Substitutions in an antibody Fv against a Bacillaceae penicillin-binding protein

The surface covered by this antibody Fv took in the end of a helix, the loop after it and several neighboring strands of a penicillin-binding protein from Bacillaceae, possibly a single domain of it. All structures and outcomes described here were computed, and none was measured experimentally.

Target sequence: MSRDHKCVCDQLERLQPGTQVDVFLNGNLLEDLIFTNFNLDTFCATFVEVGEETGGNIIVLDCRDIQALRIE

Starting Fv: VH: QVQLVQSGAEVKKPGSSVKVSCKASGGTFSDLTINWVRQAPGQGLEWMGGIFVFVGLTNYAQKFQGRVTITADKSTSTAYMELSSLRSEDTAVYYCARVLGESMAIGSGLDVWGQGTTVTVSS VL: QSVLTQPPSASGTPGQRVTISCSGSSSNIGDTGVNWYQQLPGTAPKLLIYDSNKRPSGVPDRFSGSKSGTSASLAISGLQSEDEADYYCAAFDYSLKAGVFGGGIKLTVL

The two are predicted to dock like this:
Amino acid sequence: MSRDHKCVCDQLERLQPGTQVDVFLNGNLLEDLIFTNFNLDTFCATFVEVGEETGGNIIVLDCRDIQALRIE
Amino acid sequence: QVQLVQSGAEVKKPGSSVKVSCKASGGTFSDLTINWVRQAPGQGLEWMGGIFVFVGLTNYAQKFQGRVTITADKSTSTAYMELSSLRSEDTAVYYCARVLGESMAIGSGLDVWGQGTTVTVSS
Amino acid sequence: QSVLTQPPSASGTPGQRVTISCSGSSSNIGDTGVNWYQQLPGTAPKLLIYDSNKRPSGVPDRFSGSKSGTSASLAISGLQSEDEADYYCAAFDYSLKAGVFGGGIKLTVL
Repeated sequence: MSRDHKCVCDQLERLQPGTQVDVFLNGNLLEDLIFTNFNLDTFCATFVEVGEETGGNIIVLDCRDIQALRIE
Repeated sequence: QVQLVQSGAEVKKPGSSVKVSCKASGGTFSDLTINWVRQAPGQGLEWMGGIFVFVGLTNYAQKFQGRVTITADKSTSTAYMELSSLRSEDTAVYYCARVLGESMAIGSGLDVWGQGTTVTVSS
Repeated sequence: QSVLTQPPSASGTPGQRVTISCSGSSSNIGDTGVNWYQQLPGTAPKLLIYDSNKRPSGVPDRFSGSKSGTSASLAISGLQSEDEADYYCAAFDYSLKAGVFGGGIKLTVL
């Protein structure tokens, strides 16, 4: 198997909660997310969608499934 | 434009709880990230925790985990910090402050501060 | 001890340039932006510098910030008597998952 976790997981471990990011997953771009929490033991990263009309949707992703992380 | 006004001074006994309010005006309360910072007499600043008002999610410093509860009431534009099981070393001025409007990230600059609330814990 | 290290005091004379230091580690200053606060006696802190070198509106340009590696500096040029205050550095520490402050430095003018 590969190493314990992907480099995206290491980046999320260091990221300030409240940081705005875009996430690439399965060839899709998820834009304008706010990073809120990450647990390295479970690999679960939590984000909130930011949008005038959608406000507050919570998205939970496994950091090992994220293909790229764009930090704004 | 954003202003933060805090509740008045409190005197408490050890073992009790205190709940400090922080009322926001000017601007959109739900867009704020509010942090709580305390300062014991003659000491430096100490970060306690924060809340992303939009979703009600909180982050706490490990030292205060289990004793502090930070909440927000959007209907009154007021954030609250409650500290339980008070000890004499909890005597301090307690500040609420917002993260500057370009950021929601904890650890970013705090550009608007409340006036502070003095909490004295004595037997 | 505070997570960020500042000397306890500094001094200068009017018109002088002074530099106030702040030392951290790779888990804070080495990774994230640094904020600086001024606190006059009996008042709430005031933000002087954010993101290491940016000034909020209304802060004079004689206040400037920089960082290098795990250390940060606040420079005050054209020192004035009203600059006598306590100064705190601050950052996010990813190991603690928390905001952290320096212990503060008392600046005396004259």

Numbering is sequential along each chain and follows no antibody scheme. At the start, the light chain covered target Glu13, Arg14, Gln16 and Pro17. CDR-H3 lay over target Gln16 to Gly18 and Ile34, while CDR-H2 reached from target Pro17 across to Thr36 and Val48. Each trial was built on, and compared with, the best design so far, called the incumbent.

Trial 1 combined heavy-chain Ser108Leu with light-chain Lys97Tyr. The serine had grazed target Gln16, and the lysine had hydrogen-bonded to the backbone of target Glu13. The pair was predicted to impair binding severely. No reliable pose emerged; added bulk at either site may have been responsible.

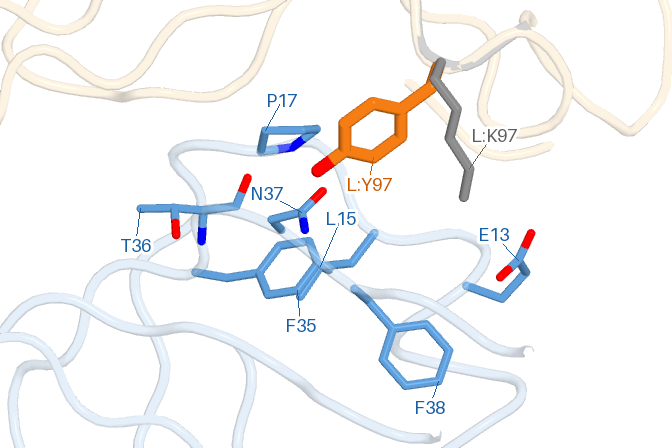
Light-chain Lys97Tyr, overlaid on the earlier pose near target Glu13, Asn37 and Phe38, with the old side chain gray, the new one orange and target residues blue. The close-ups each come from a single predicted structure, whose polar contacts are dashed; a bond that most other predictions lack is treated as absent in the text.

Trial 2 made heavy-chain Val55Phe and light-chain Phe92Gln. The valine had rested on target Val48, and the phenylalanine on target Gln16 and Pro17. Predicted affinity fell sharply, and the complex could not be modelled with confidence. Crowding at the first site and lost aromatic packing at the second were both plausible causes.

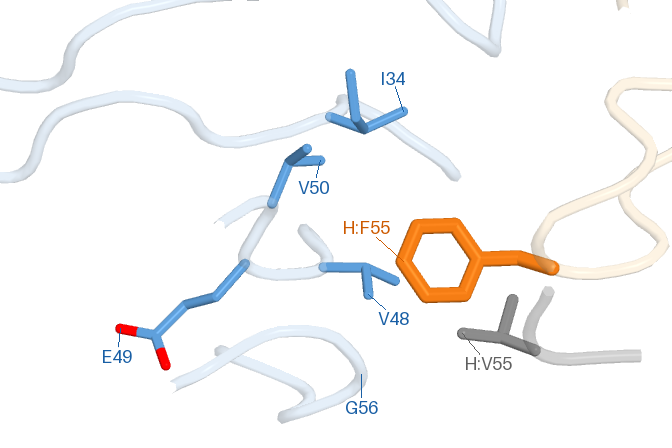
Heavy-chain Val55Phe with target Ile34, Val48 and Val50.

Trial 3 introduced light-chain Thr32Gln, where the threonine had packed against target Gln16. This was predicted to improve binding, and the variant became the incumbent. The glutamine hydrogen-bonded to target Gln16 and the backbone of target Arg14, probably because its longer side chain brought an amide within reach. Nearby, a backbone hydrogen bond to target Gln16 passed from heavy-chain Ile106 to Gly107, and heavy-chain Ala105 lost contact with target Gly18.

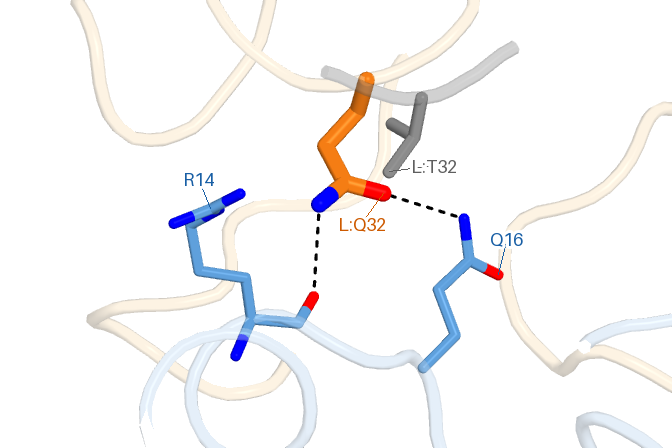
Light-chain Thr32Gln with target Arg14 and Gln16.

Trial 4 paired light-chain Asp31Gly and Tyr94Phe. Both original residues had lain against target Arg14, with the aspartate also forming a salt bridge. The result was computed to be unfavorable, and its pose was uncertain. Losing the charge pair was a likely cost, although the missing tyrosine hydroxyl could also have mattered.

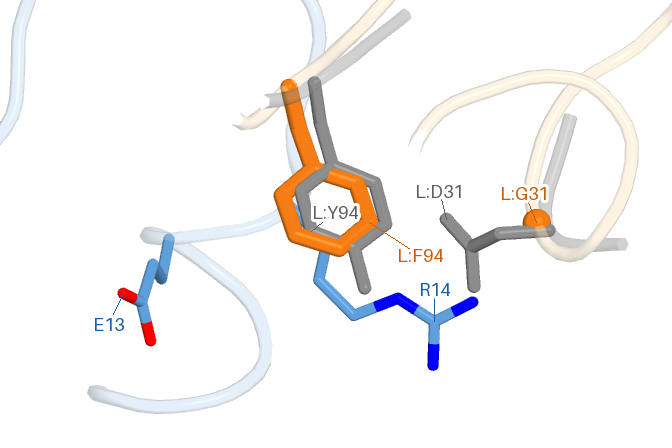
Light-chain Tyr94Phe and Asp31Gly with target Glu13 and Arg14.

In trial 5, heavy-chain Leu57Val shortened a side chain that sat against target Thr36. It was predicted to be neutral and was not kept. Valine only brushed that threonine, suggesting that the leucine's packing had contributed little.

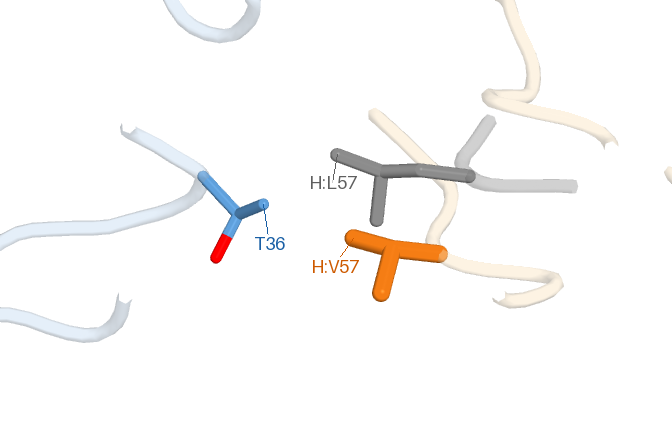
Heavy-chain Leu57Val beside target Thr36.

Trial 6 tested light-chain Asp31Trp and Gln32Trp, replacing the salt bridge partner of target Arg14 and the glutamine bonded to target Arg14 and Gln16. Predicted affinity fell. The model gave no dependable placement, but two bulky indoles seemed poor substitutes for these polar contacts.

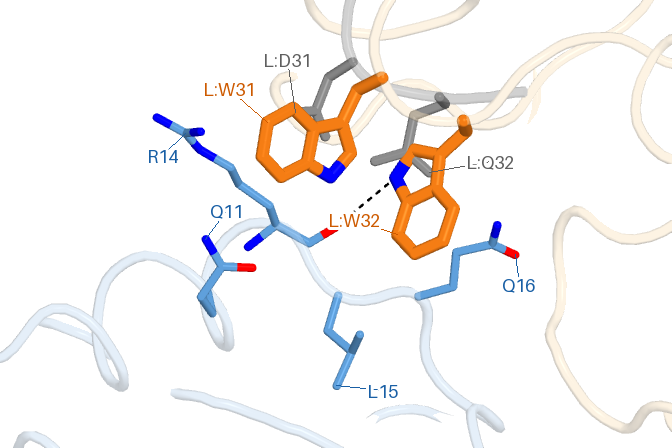
Light-chain Gln32Trp and Asp31Trp with target Gln11, Arg14, Leu15 and Gln16.

Trial 7 brought together heavy-chain Phe54Ile and Ala105Trp. In the incumbent, the phenylalanine contacted target Val50 and the alanine target Gln16. The combination was predicted to be strongly deleterious, with no trustworthy pose. Tryptophan may not have fitted so close to the target loop, though its effect was not isolated.

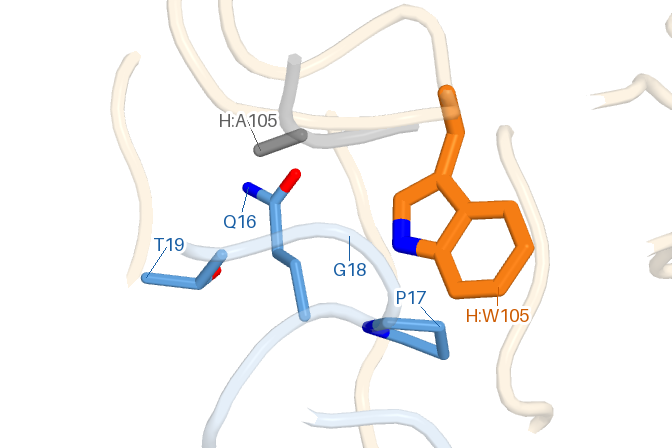
Heavy-chain Ala105Trp, overlaid on the earlier pose beside target Gln16 to Thr19.

Trial 8 made light-chain Lys97Arg, at a lysine that by then only skimmed target Glu13. Predicted affinity was essentially unchanged, so lysine stayed. Arginine found no consistent partner, and apparently little had been there to lose.

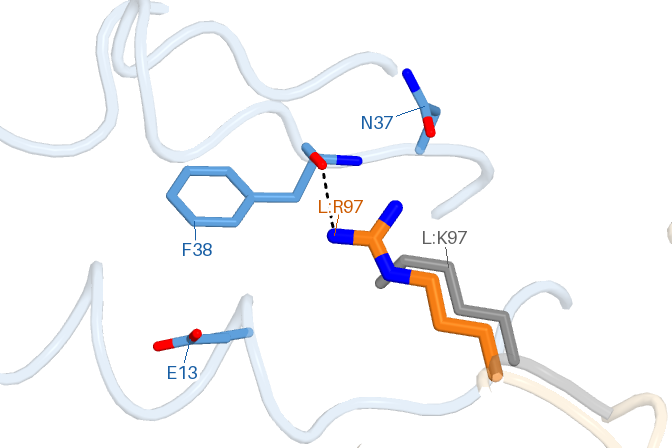
Light-chain Lys97Arg with target Glu13, Asn37 and Phe38.

Trial 9 was light-chain Tyr94Asp, which removed a ring lying against target Arg14. It was computed to be highly unfavorable, and the Fv could no longer be placed reliably. An acid beside an arginine might look attractive, but this site probably needed the broad packing surface of the ring.

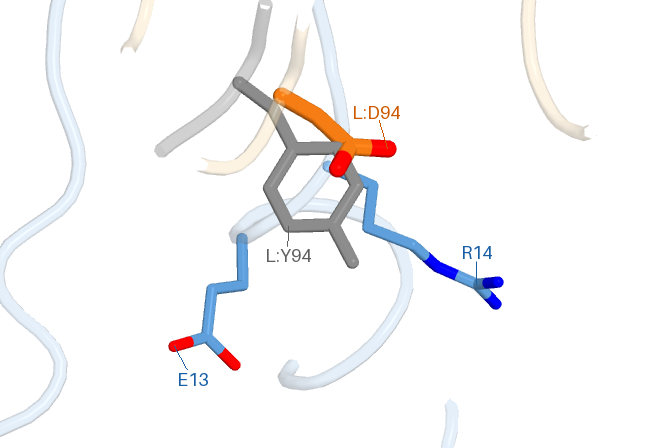
Light-chain Tyr94Asp with target Glu13 and Arg14.

Trial 10 combined heavy-chain Phe52Tyr and Phe54Ile. The first ring had covered target Pro17 and Gly18, and the second target Val50. The pair was predicted to impair binding. Tyrosine kept the same contacts, isoleucine shifted to target Thr54, and heavy-chain Asn59 came away from target Pro17. That rearrangement may explain the loss, but neither substitution could be singled out.

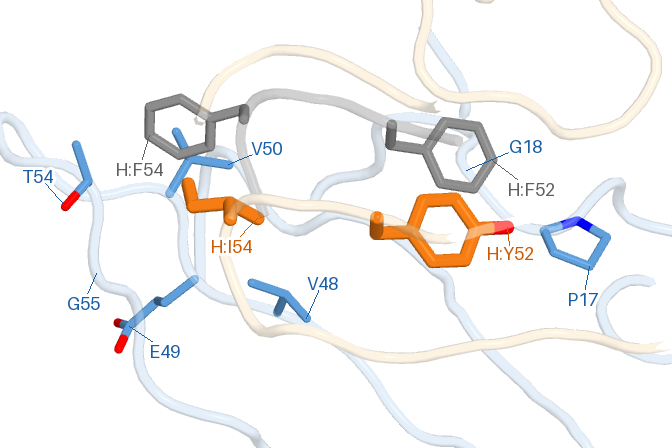
Heavy-chain Phe54Ile and Phe52Tyr with target Pro17, Gly18, Val50 and Thr54.

Trial 11 joined heavy-chain Asn59Trp to light-chain Phe92Val. Both old residues had touched target Pro17, and the phenylalanine also met target Gln16. Predicted affinity fell steeply, leaving no credible pose. Enlarging one neighbor of the proline while shrinking another may have spoiled the fit around it.

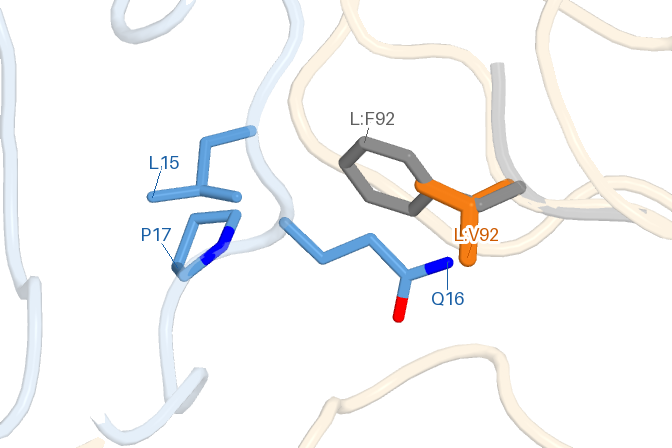
Light-chain Phe92Val with target Leu15, Gln16 and Pro17.

Trial 12 tested heavy-chain Phe54Arg, replacing the ring on target Val50. The substitution was predicted to be neutral, and the incumbent stood. Arginine made only glancing contact with that valine, which implied that an aromatic ring was dispensable here.

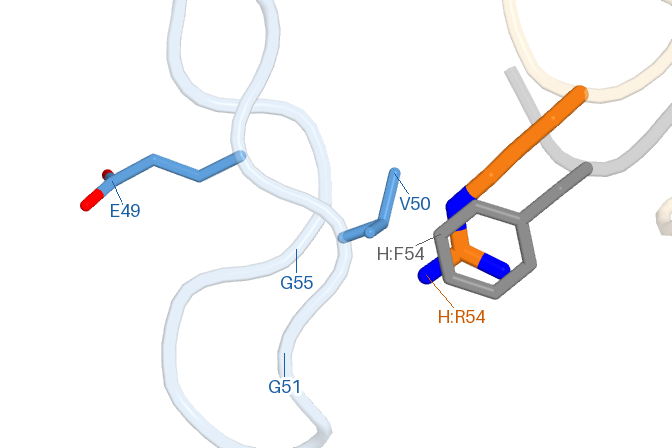
Heavy-chain Phe54Arg with target Glu49, Val50, Gly51 and Gly55.

Trial 13 made heavy-chain Phe54Lys and Met104Tyr, at residues touching target Val50 and Ile34 respectively. Computed binding hardly moved, and neither was carried forward. Each new side chain kept its predecessor's contact, so lysine's aliphatic stem and tyrosine's ring presumably offered comparable packing.

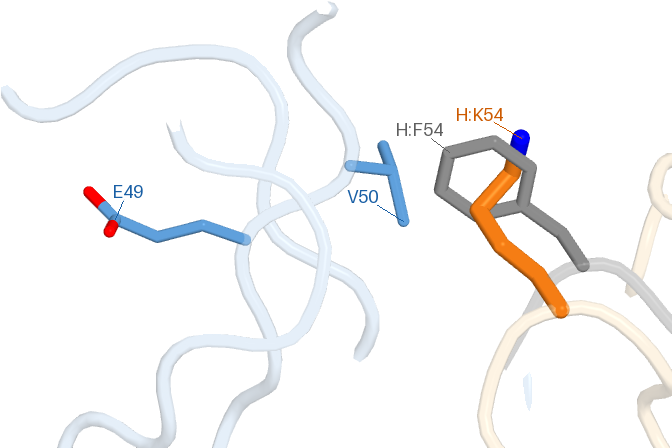
Heavy-chain Phe54Lys with target Glu49 and Val50.

Trial 14 paired heavy-chain Ser108Trp with light-chain Asp31Asn. The serine had lightly touched target Gln16, while the aspartate had formed the salt bridge to target Arg14. This was predicted to be strongly deleterious, and no clear pose was obtained. As in earlier pairs, bulk at the serine site or loss of the negative charge could have been the cause.

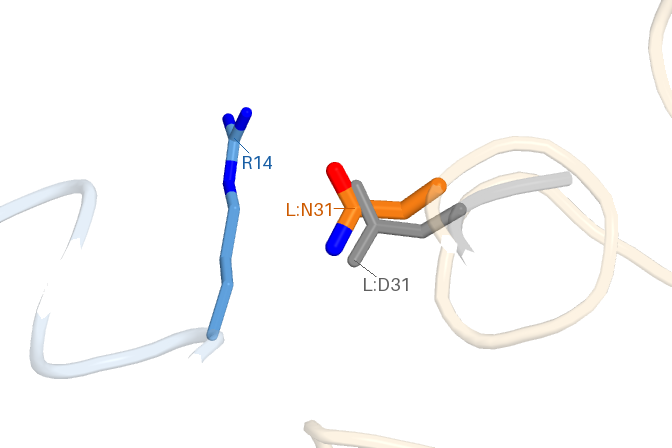
Light-chain Asp31Asn beside target Arg14.

Trial 15 combined heavy-chain Phe54Arg with light-chain Phe92Trp, changing the rings on target Val50 and on target Gln16 and Pro17. Predicted affinity rose, and both substitutions entered the incumbent. Tryptophan kept both loop contacts, arginine grazed target Val50 and Gly51, and heavy-chain Met104 lost its packing against target Ile34. Because the arginine alone had been neutral in trial 12, the gain probably came from tryptophan, perhaps through its broader ring.

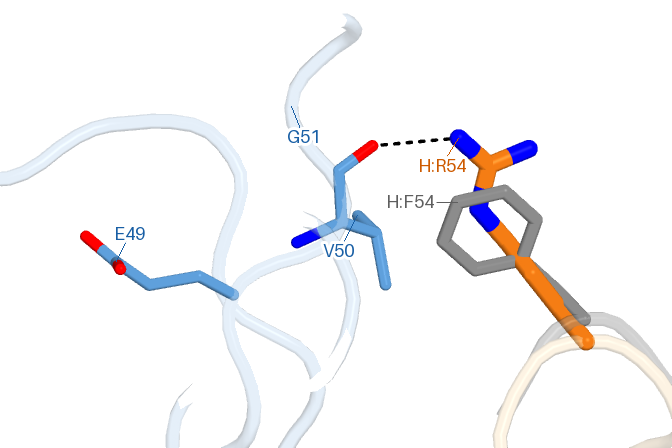
Heavy-chain Phe54Arg with target Glu49, Val50 and Gly51.

Trial 16 introduced heavy-chain Arg54Gly and Met104Phe. The arginine had only faint contact with target Val50 and Gly51, as did the methionine with target Gly18 and Gln20. The pair was computed to be unfavorable. Glycine made no lasting contact, and phenylalanine just reached target Gly18. Such small contact changes did not clearly explain the result.

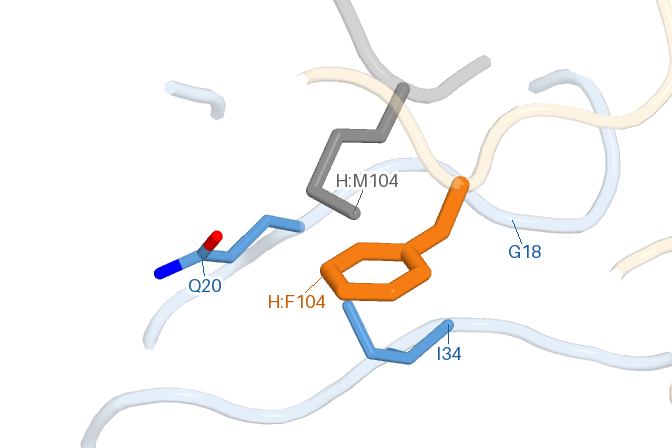
Heavy-chain Met104Phe with target Gly18, Gln20 and Ile34.

Trial 17 made heavy-chain Phe52Ile and Leu57His. In this incumbent the phenylalanine leaned on target Ile34, and the leucine on target Thr36. The pair was predicted to improve binding greatly and was kept. Isoleucine settled on target Pro17 and Gly18, while histidine packed against target Thr36 and hydrogen-bonded to its backbone. Heavy-chain Arg54, Val55 and Met104 all gained contact with target Ile34. The new bond and a closer fit of CDR-H2 may both have helped, but the substitutions were not tested separately.

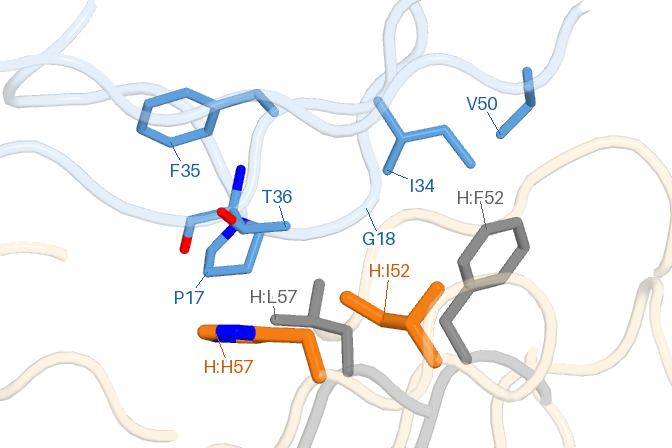
Heavy-chain Phe52Ile and Leu57His with target Pro17, Gly18, Ile34 and Thr36.

That variant was the best overall, with a confidently modelled interface and predicted binding far better than at the start. It carried heavy-chain Phe52Ile, Phe54Arg and Leu57His, plus light-chain Thr32Gln and Phe92Trp.

Final Fv: VH: QVQLVQSGAEVKKPGSSVKVSCKASGGTFSDLTINWVRQAPGQGLEWMGGIIVRVGHTNYAQKFQGRVTITADKSTSTAYMELSSLRSEDTAVYYCARVLGESMAIGSGLDVWGQGTTVTVSS VL: QSVLTQPPSASGTPGQRVTISCSGSSSNIGDQGVNWYQQLPGTAPKLLIYDSNKRPSGVPDRFSGSKSGTSASLAISGLQSEDEADYYCAAWDYSLKAGVFGGGIKLTVL

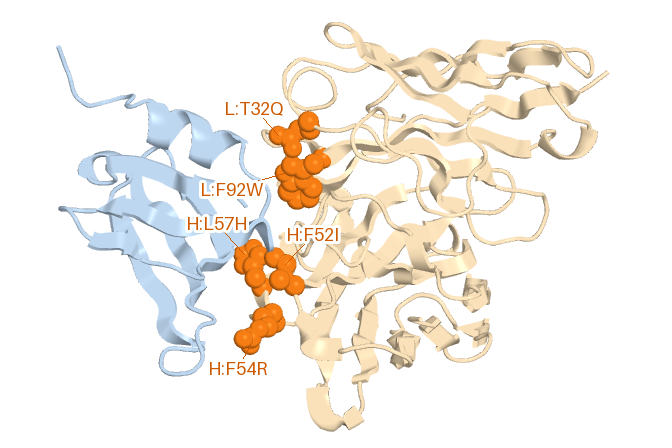
The whole final complex, with the target pale blue, the binder pale orange and side chains that differ from the start as orange spheres.

Around target Arg14, Gln16 and Pro17, the predictions favored a mix of polar and aromatic light-chain residues: an aspartate at 31 for the salt bridge, a glutamine at 32 for hydrogen bonds, a large ring such as tryptophan at 92, and a tyrosine at 94. Heavy-chain Ile106 and Gly107 held the same target loop through backbone hydrogen bonds. Toward the strands, the favored combination was an aliphatic isoleucine at heavy-chain 52 with a hydrogen-bonding histidine at 57, accompanied by packing around target Ile34. Heavy-chain 54 accepted phenylalanine or a long basic residue, and heavy-chain 104 accepted methionine or tyrosine.

The clearest thing to avoid was aspartate in place of the ring at light-chain 94. On the weaker evidence of paired substitutions, the predictions also disfavored removing the acid at light-chain 31 or the ring at light-chain 92, and placing bulky residues at heavy-chain 55, 59, 105 or 108.